# Nanobody substitutions against a DUF3303 protein

The target is a DUF3303 domain-containing protein from an Acidimicrobiia bacterium.

Target sequence: MAETTEFLIVAPILPGKREAWHRMMREVTGPRYEEWADHHRRMGVSREVVWEQRLPGMDLAIVAIDGVDPEAILDKMTVSDHPFDIWFRDTIVSVTGYLETAPDEIPAPTLVGKFEARTQQ

Starting nanobody, numbered sequentially along the chain: QVKLEESGGGLVQAGGSLRLSCAASGRTDDIILMGWFRQTPGKERELVAAITIINGVTHYADSVKGRFTISRDNAKSTVYLQMNSLKPEDTAVYYCAALTFPNLDLYWGPGTQVTVSS

Co-folded model of the target and the binder:
Amino acid sequence: MAETTEFLIVAPILPGKREAWHRMMREVTGPRYEEWADHHRRMGVSREVVWEQRLPGMDLAIVAIDGVDPEAILDKMTVSDHPFDIWFRDTIVSVTGYLETAPDEIPAPTLVGKFEARTQQ
Amino acid sequence: QVKLEESGGGLVQAGGSLRLSCAASGRTDDIILMGWFRQTPGKERELVAAITIINGVTHYADSVKGRFTISRDNAKSTVYLQMNSLKPEDTAVYYCAALTFPNLDLYWGPGTQVTVSS
């Protein structure tokens, strides 16, 4: 059985971009769902869950991703020339501060929490 | 439960600097974001700066960009706010905040007073 790893991406939703963020999510969960599903297959992602958390003065996107190789997934997202992936990446960059807030580095994700069901044999 | 304690506040003259610290204790493994908010009497708390714990993404209010820097230590349980070029309008109670996942609980510290005299 292939092991998957869950990892999180947490990024602010930029001021004034909340509507564009919702529009992107409606597109991929609605009319463009099959393209989004194909995107996941090509990236090696088996599950993606997206939360929005509102805080005083900011909104956060929280994305939980299950895949077999988190570094490979992020690398593929960065370099893909597939038209859907270009649109999706460009839209994410435009509505979040992901690339604007780490000028010296784009860090690999760090596991901040792990649950393993070890009590059943 | 997460407990937050701020330190480093005080009185400083305009143009001066202060460094705030916030130490998190308790169940800190679930923290995905820490940040600083401030409040003057009669107004709502407003964001100052935040940093995501996983990927180190920072976010600043426009009023403090270029003057304030948020950072964290290697243990990931303490965050700092370096405040430079302080102005009287920066006078406020500064609160540390931490957001946990997956419960999405927001924890607040008791606050530390920063007073900038002209």

All structures and binding effects here are computed, not measured.

## CDR2 and the target surface around V10 and P12

The first mutant is H59M. In the binder's CDR2, H59 rests against target P12, P15 and M58. Checked in silico, H59M looks like a wash. Methionine reaches the same residues, suggesting that the imidazole ring is not essential here. The starting design remains the current lead.

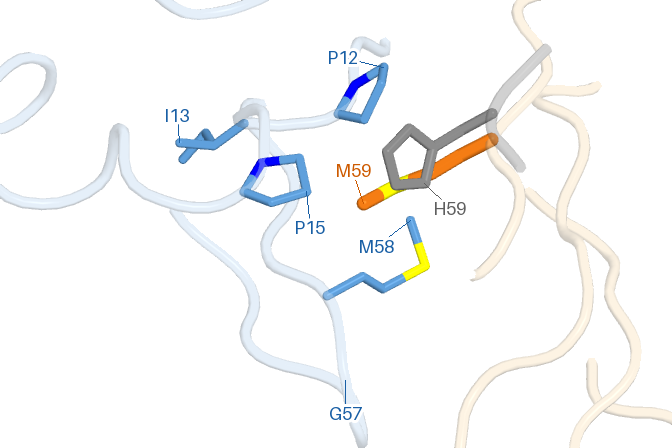
H59M near target P12, P15 and M58, with the old side chain gray, the new one orange and target residues blue. Only one of the repeated predictions is pictured each time, with dashes for its possible hydrogen bonds; only those that persist from model to model count as bonds in the text.

T52S and I54A shorten the CDR2 side chains that touch target V10 and L8, respectively. Honestly, this mutant looks like a step backward in predicted binding. It has no reliable pose. Both substitutions remove carbon from a hydrophobic contact, a plausible cost, though their effects cannot be separated.

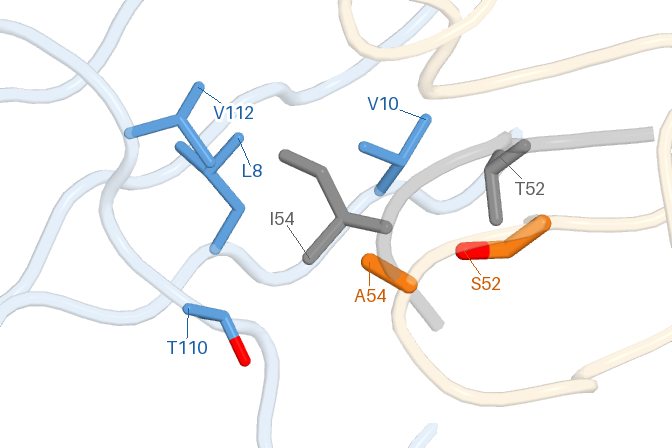
T52S and I54A with target L8, V10, T110 and V112.

T52W replaces the threonine beside target V10 with the largest side chain. Bottom line on T52W: poorer predicted binding. No dependable pose emerges, and the indole may simply be too big for this spot.

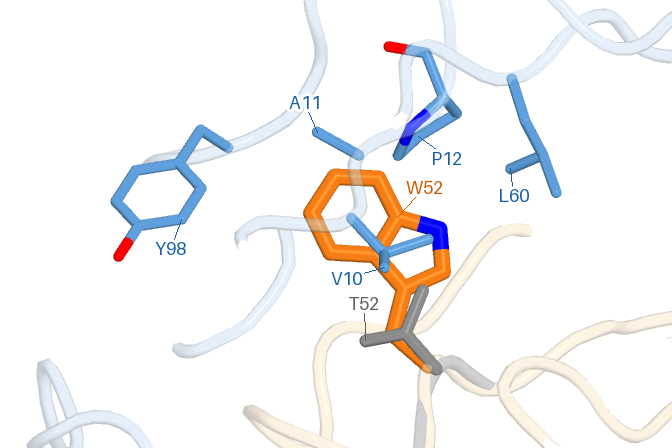
T52W laid onto the earlier design's pose, near target V10, A11 and P12.

## CDR3 and its partner loops at the target's strands

F101Y adds a hydroxyl to the CDR3 ring that lies against target L8, W51 and I62. Under F101Y, the predicted affinity moves upward. Tyrosine hydrogen-bonds to target E6 and packs against E6, L8 and I62. Binder F37 picks up target L55, and binder L104 picks up target W51. Meanwhile, binder N55 loses its hydrogen bond to the target V10 backbone, and binder V57 leaves target P12. The likely advantage is a ring that covers hydrophobic surface while offering a donor to the nearby carboxylate. This becomes the current lead.

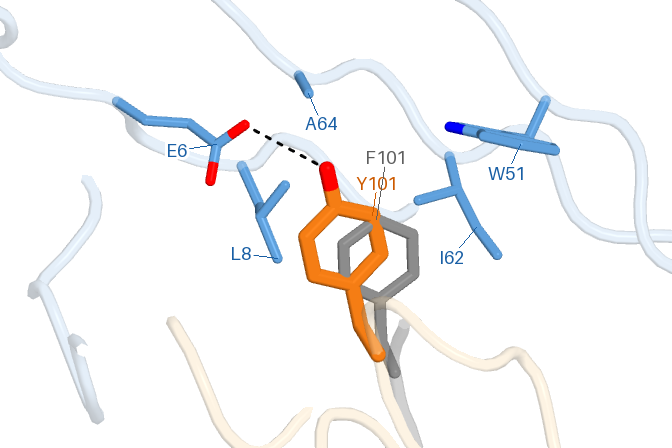
F101Y with target E6, L8, W51 and I62.

H59F and L99M alter a CDR2 contact with target P12 and M58 and a CDR3 contact with target Q53. The variant probably binds the target much worse, by prediction. Without a trustworthy pose, contacts cannot explain the drop or assign it to either substitution.

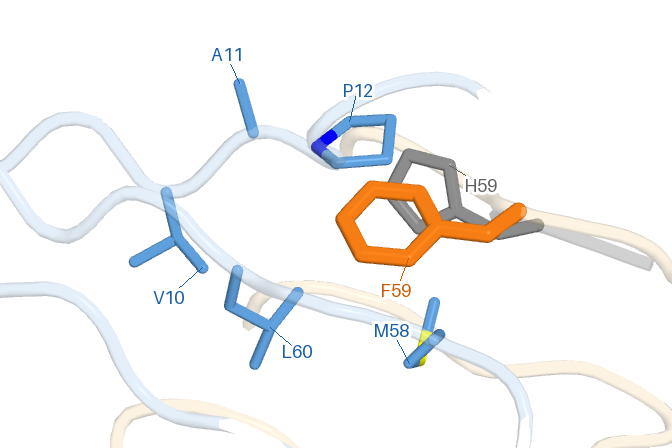
H59F near target P12, M58 and L60.

Next are L33I and Y101I. In CDR1, L33 touches target L60, while binder Y101 bonds to target E6 and covers L8 and I62. Checked in silico, the pair looks like a major downgrade, and no convincing pose forms. Isoleucine at 101 has neither ring nor hydroxyl, but the altered branching at 33 could also be responsible.

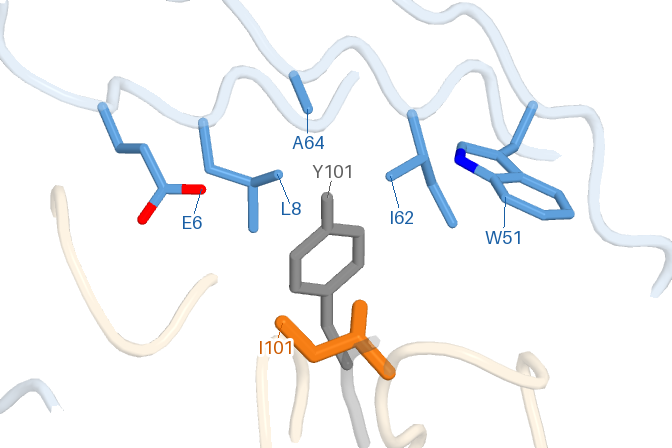
Y101I with target E6, L8, W51 and I62.

I32V, Y101M and L104F come together. Binder I32 meets target V10 and I62, binder Y101 holds target E6, and binder L104 leans on target W51. Honestly, this mutant looks like a big step backward in the prediction. Its placement is uncertain. Methionine cannot reproduce the hydroxyl's bond, though the smaller residue at 32 and the larger one at 104 are suspects too.

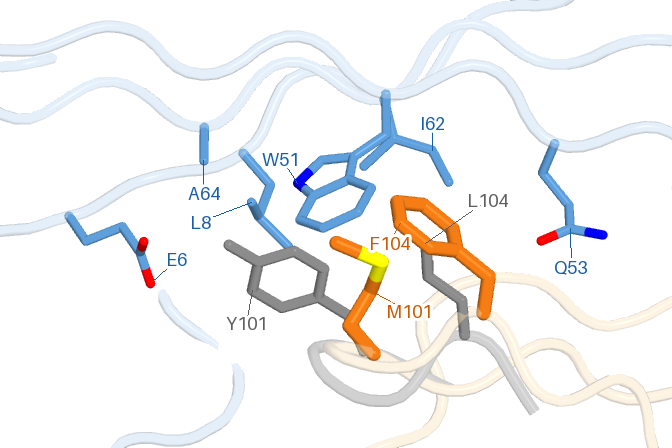
Y101M and L104F laid onto the earlier design's pose, near target E6, W51 and I62.

## The three loops around target L8, V10 and W51

T52I and I54L return to CDR2, where T52 touches target V10 and I54 touches target L8 and P109. Bottom line on this pair: improved predicted binding. I52 stays on V10, and L54 now spans target L8, V10 and V112, while binder H59 loses target P12. Swapping threonine's hydroxyl for carbon and moving the branch at 54 probably suit this nonpolar patch, although neither is tested alone. Both join the current lead.

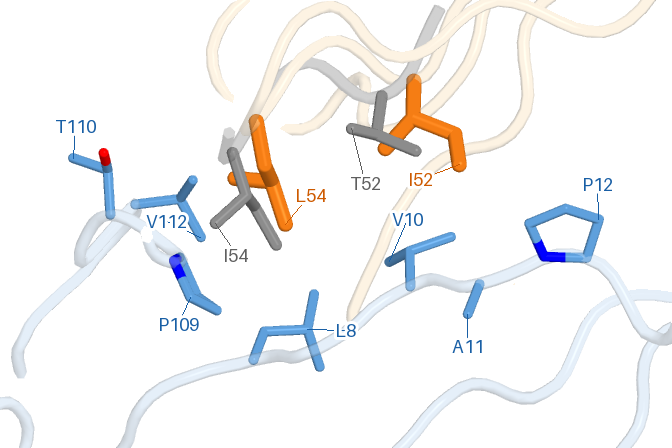
T52I and I54L with target L8, V10, P109 and V112.

L33Q and L54F replace binder leucines, the first on target M58 and L60 and the second on target L8, V10 and V112. Under these substitutions, the predicted affinity moves sharply downward. The model finds no settled pose. A polar amide may sit poorly among hydrophobic residues, and the phenyl ring may crowd its site.

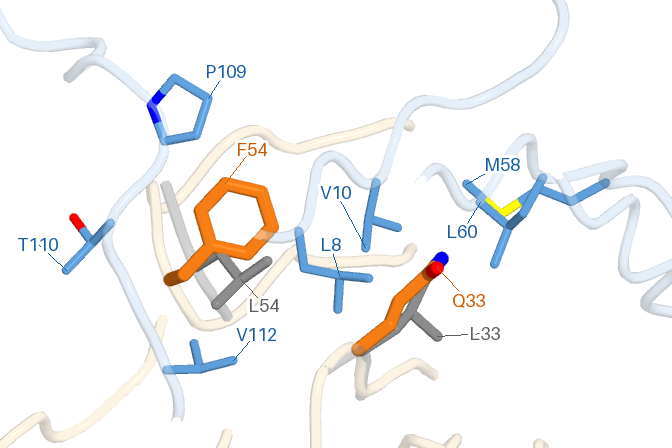
L33Q and L54F laid onto the earlier design's pose, near target L8, V10, M58 and L60.

L54I and Y101M follow. Binder L54 covers target L8, V10 and V112, and binder Y101 bonds to target E6 while touching L8, W51 and I62. The variant probably binds much worse, according to the model. I54 keeps only L8. M101 retains the hydrophobic partners but loses E6 entirely, and binder L104 gains target I62. Either the thinner CDR2 packing or the missing hydrogen bond could account for the drop.

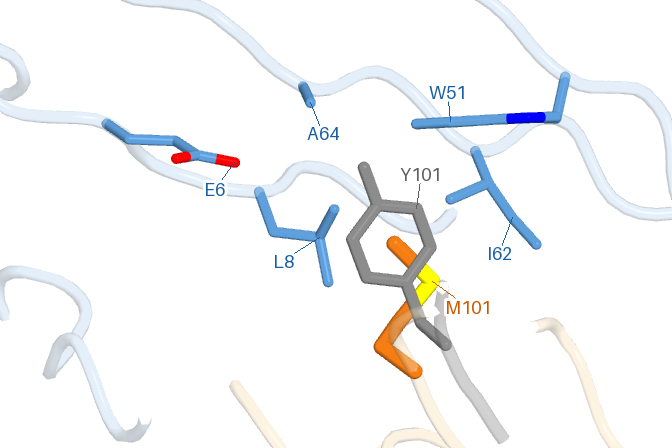
Y101M with target E6, L8, W51 and I62.

L104W enlarges the CDR3 residue that rests on target W51. Checked in silico, it looks like a severe downgrade. There is no credible pose to inspect, but a rigid, bulky indole may not fit beside the target's own tryptophan.

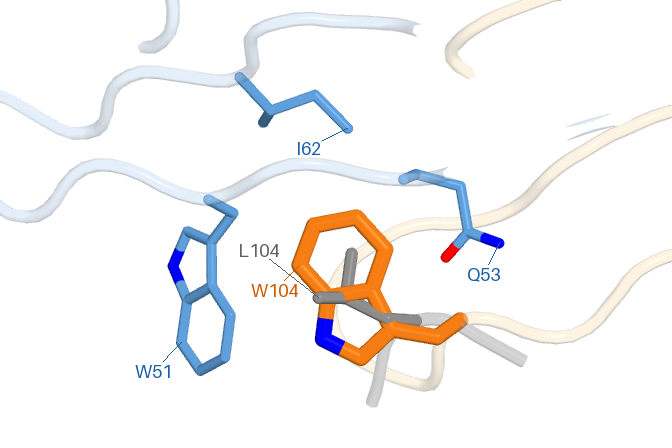
L104W near target W51, Q53 and I62.

L33G, N55D and Y101F touch all three loops. Binder L33 contacts target M58 and L60, binder N55 contacts target P107, and binder Y101 donates the bond to target E6. Honestly, the modelled mutant looks like a long step backward. It cannot be placed with confidence. It deletes a hydrophobic side chain, adds a negative charge and removes the hydroxyl, and any of these might hurt.

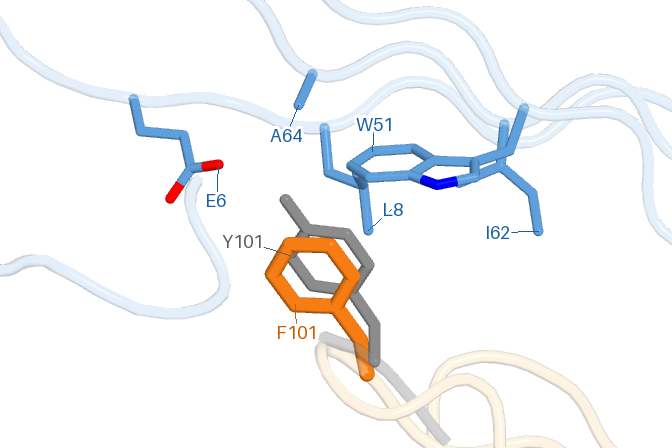
Y101F laid onto the earlier design's pose, with target E6, L8, W51 and I62.

I32M and V57I change a CDR1 residue touching target V10 and a CDR2 residue touching target I106. Bottom line: much poorer predicted binding. M32 reaches target L8, V10 and I62, and I57 shifts to target Y98. Binder H59 regains target P12, while binder L47 loses target G57. These contacts do not explain the loss, and touching more residues evidently need not help.

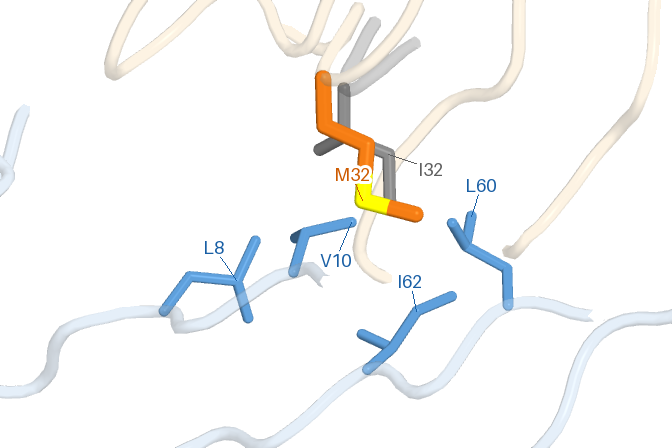
I32M with target L8, V10, L60 and I62.

I53L, N55S and L104R form the next mutant. Binder I53 has no consistent target contact, binder N55 sits by target P107, and binder L104 by target W51. Under these substitutions, the predicted affinity moves upward. L53 still lacks a steady partner, and S55 keeps P107. R104 touches both W51 and target I62, and binder L54 gains target T110. Arginine's flexible stem can pack against nonpolar groups, and its charged end might favor the indole, but the credit cannot be divided. All three enter the current lead.

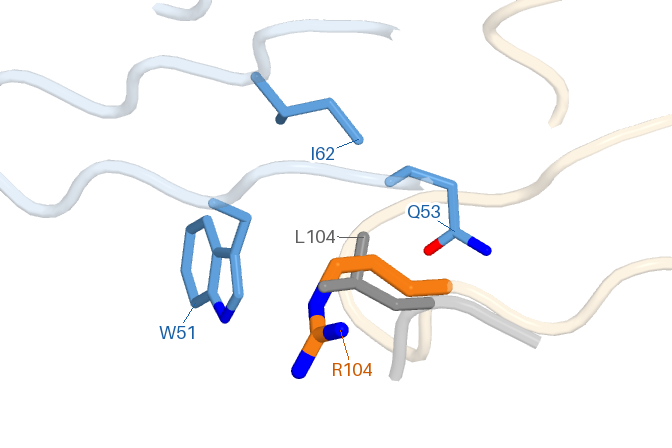
L104R with target W51, Q53 and I62.

## Packing at target M58, V10 and I62

L33I now appears alone, replacing the leucine that contacts target L55, M58 and L60. The variant probably binds much worse in the model. I33 keeps M58 and L60 but misses L55. Binder L54 also loses target T110, and binder R104 loses target I62. Since the two side chains are isomers, shape is the likely cause: branching close to the backbone may shorten the reach and disturb neighboring loops.

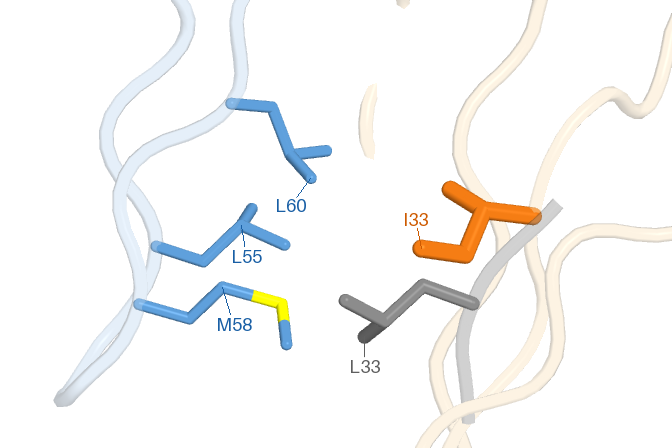
L33I with target L55, M58 and L60.

I52D puts an acid in place of the CDR2 isoleucine on target V10 and A11. Checked in silico, I52D looks like a downgrade. Aspartate only grazes V10, and binder L33, L47 and L54 lose target L55, G57 and T110, respectively. A carboxylate is costly to take out of water, and this nonpolar surface probably offers little in return.

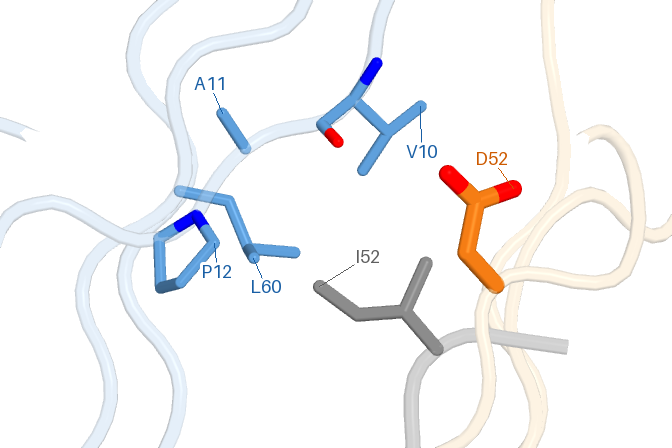
I52D with target V10, A11, P12 and L60.

I52D is next combined with Y101L and R104L. Binder I52 covers target V10 and A11, binder Y101 engages target E6, L8, I62 and V112, and binder R104 meets target W51 and I62. Honestly, this mutant looks like a large step backward in predicted binding. No firm pose results. The drop exceeds that of I52D alone, suggesting that one or both CDR3 substitutions add a cost.

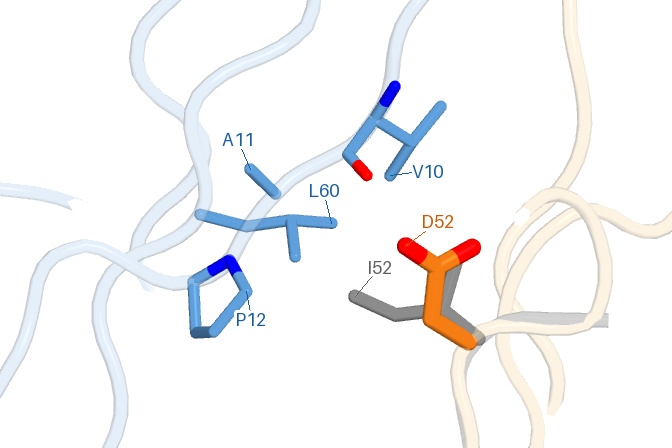
I52D laid onto the earlier design's pose, near target V10, A11 and P12.

L54I, Y101F and R104L restore starting residues. In the current lead, L54 touches target T110, Y101 bonds to target E6, and R104 touches target W51 and I62. Bottom line on these reversions: poorer predicted binding. I54 contacts target L8, V10 and V112, and F101 contacts target L8, W51 and I62 without the E6 bond. L104 keeps only W51, and binder H59 loses target P15. The result fits the earlier gain from tyrosine, without isolating it.

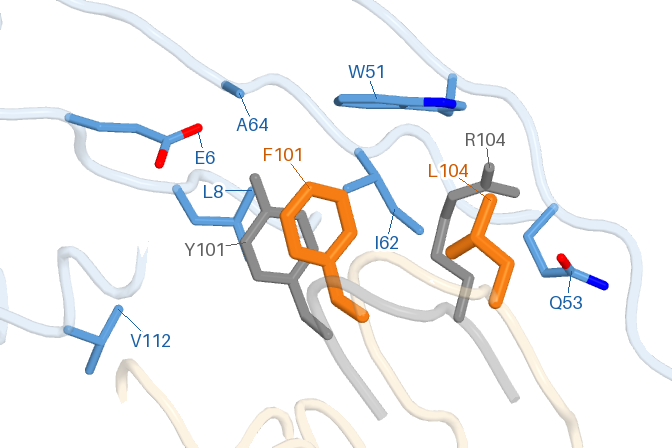
Y101F and R104L with target E6, L8, W51 and I62.

L54D and Y101P replace the binder leucine on target T110 and the tyrosine on target E6, L8, I62 and V112. Under this pair, the predicted affinity moves steeply downward, and the pose is unresolved. Aspartate brings charge to a largely nonpolar patch, while proline removes the phenol and may distort CDR3.

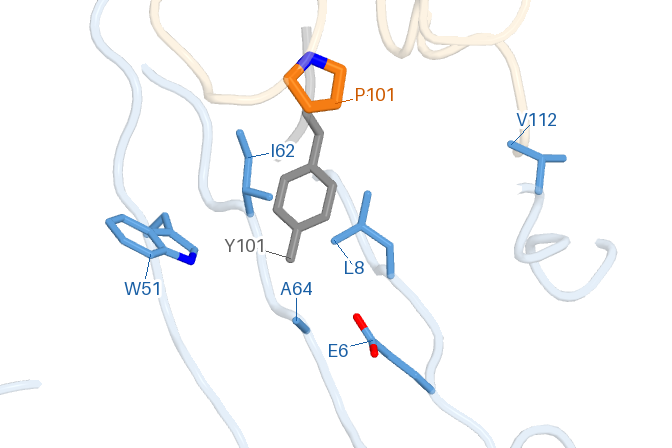
Y101P with target E6, L8, I62 and V112.

## What the target wants from a binder

The best design carries T52I, I53L, I54L, N55S, F101Y and L104R. It is predicted to bind far better than the starting nanobody, with moderate confidence in the modelled interface.

Final sequence: QVKLEESGGGLVQAGGSLRLSCAASGRTDDIILMGWFRQTPGKERELVAAIILLSGVTHYADSVKGRFTISRDNAKSTVYLQMNSLKPEDTAVYYCAALTYPNRDLYWGPGTQVTVSS

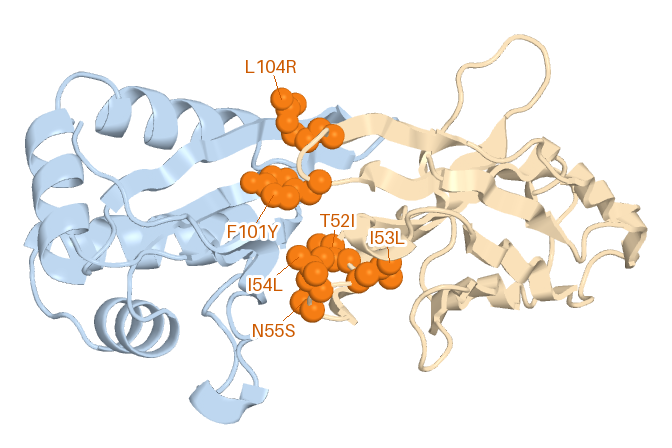
The whole final complex, with the target pale blue, the binder pale orange and side chains that differ from the start as orange spheres.

The predictions favor closely fitted hydrophobic packing on the target's strands, with a polar anchor at target E6. Tyrosine at binder 101 supplies both, and every mutant replacing it fares worse, although each also carries other substitutions. Leucine at binder 33 suits target L55, M58 and L60, where even its isomer is strongly disfavored.

In CDR2, the predictions favor medium aliphatic side chains, with I52 on target V10 and A11 and L54 near target T110. Binder R104 is favored beside target W51 and I62, though its support comes from combined substitutions. Binder 59 accepts histidine or methionine in the starting background. Binder I32 contacts target V10 and I62, while binder F37, R45, L47, A50, L106 and W108 surround the target stretch from L55 to M58. That last group is never varied, so its preferences are unknown.

The clearest things to avoid, on these predictions, are tryptophan at binder 52 or 104, aspartate at 52, isoleucine at 33, and losing the tyrosine hydroxyl that reaches target E6.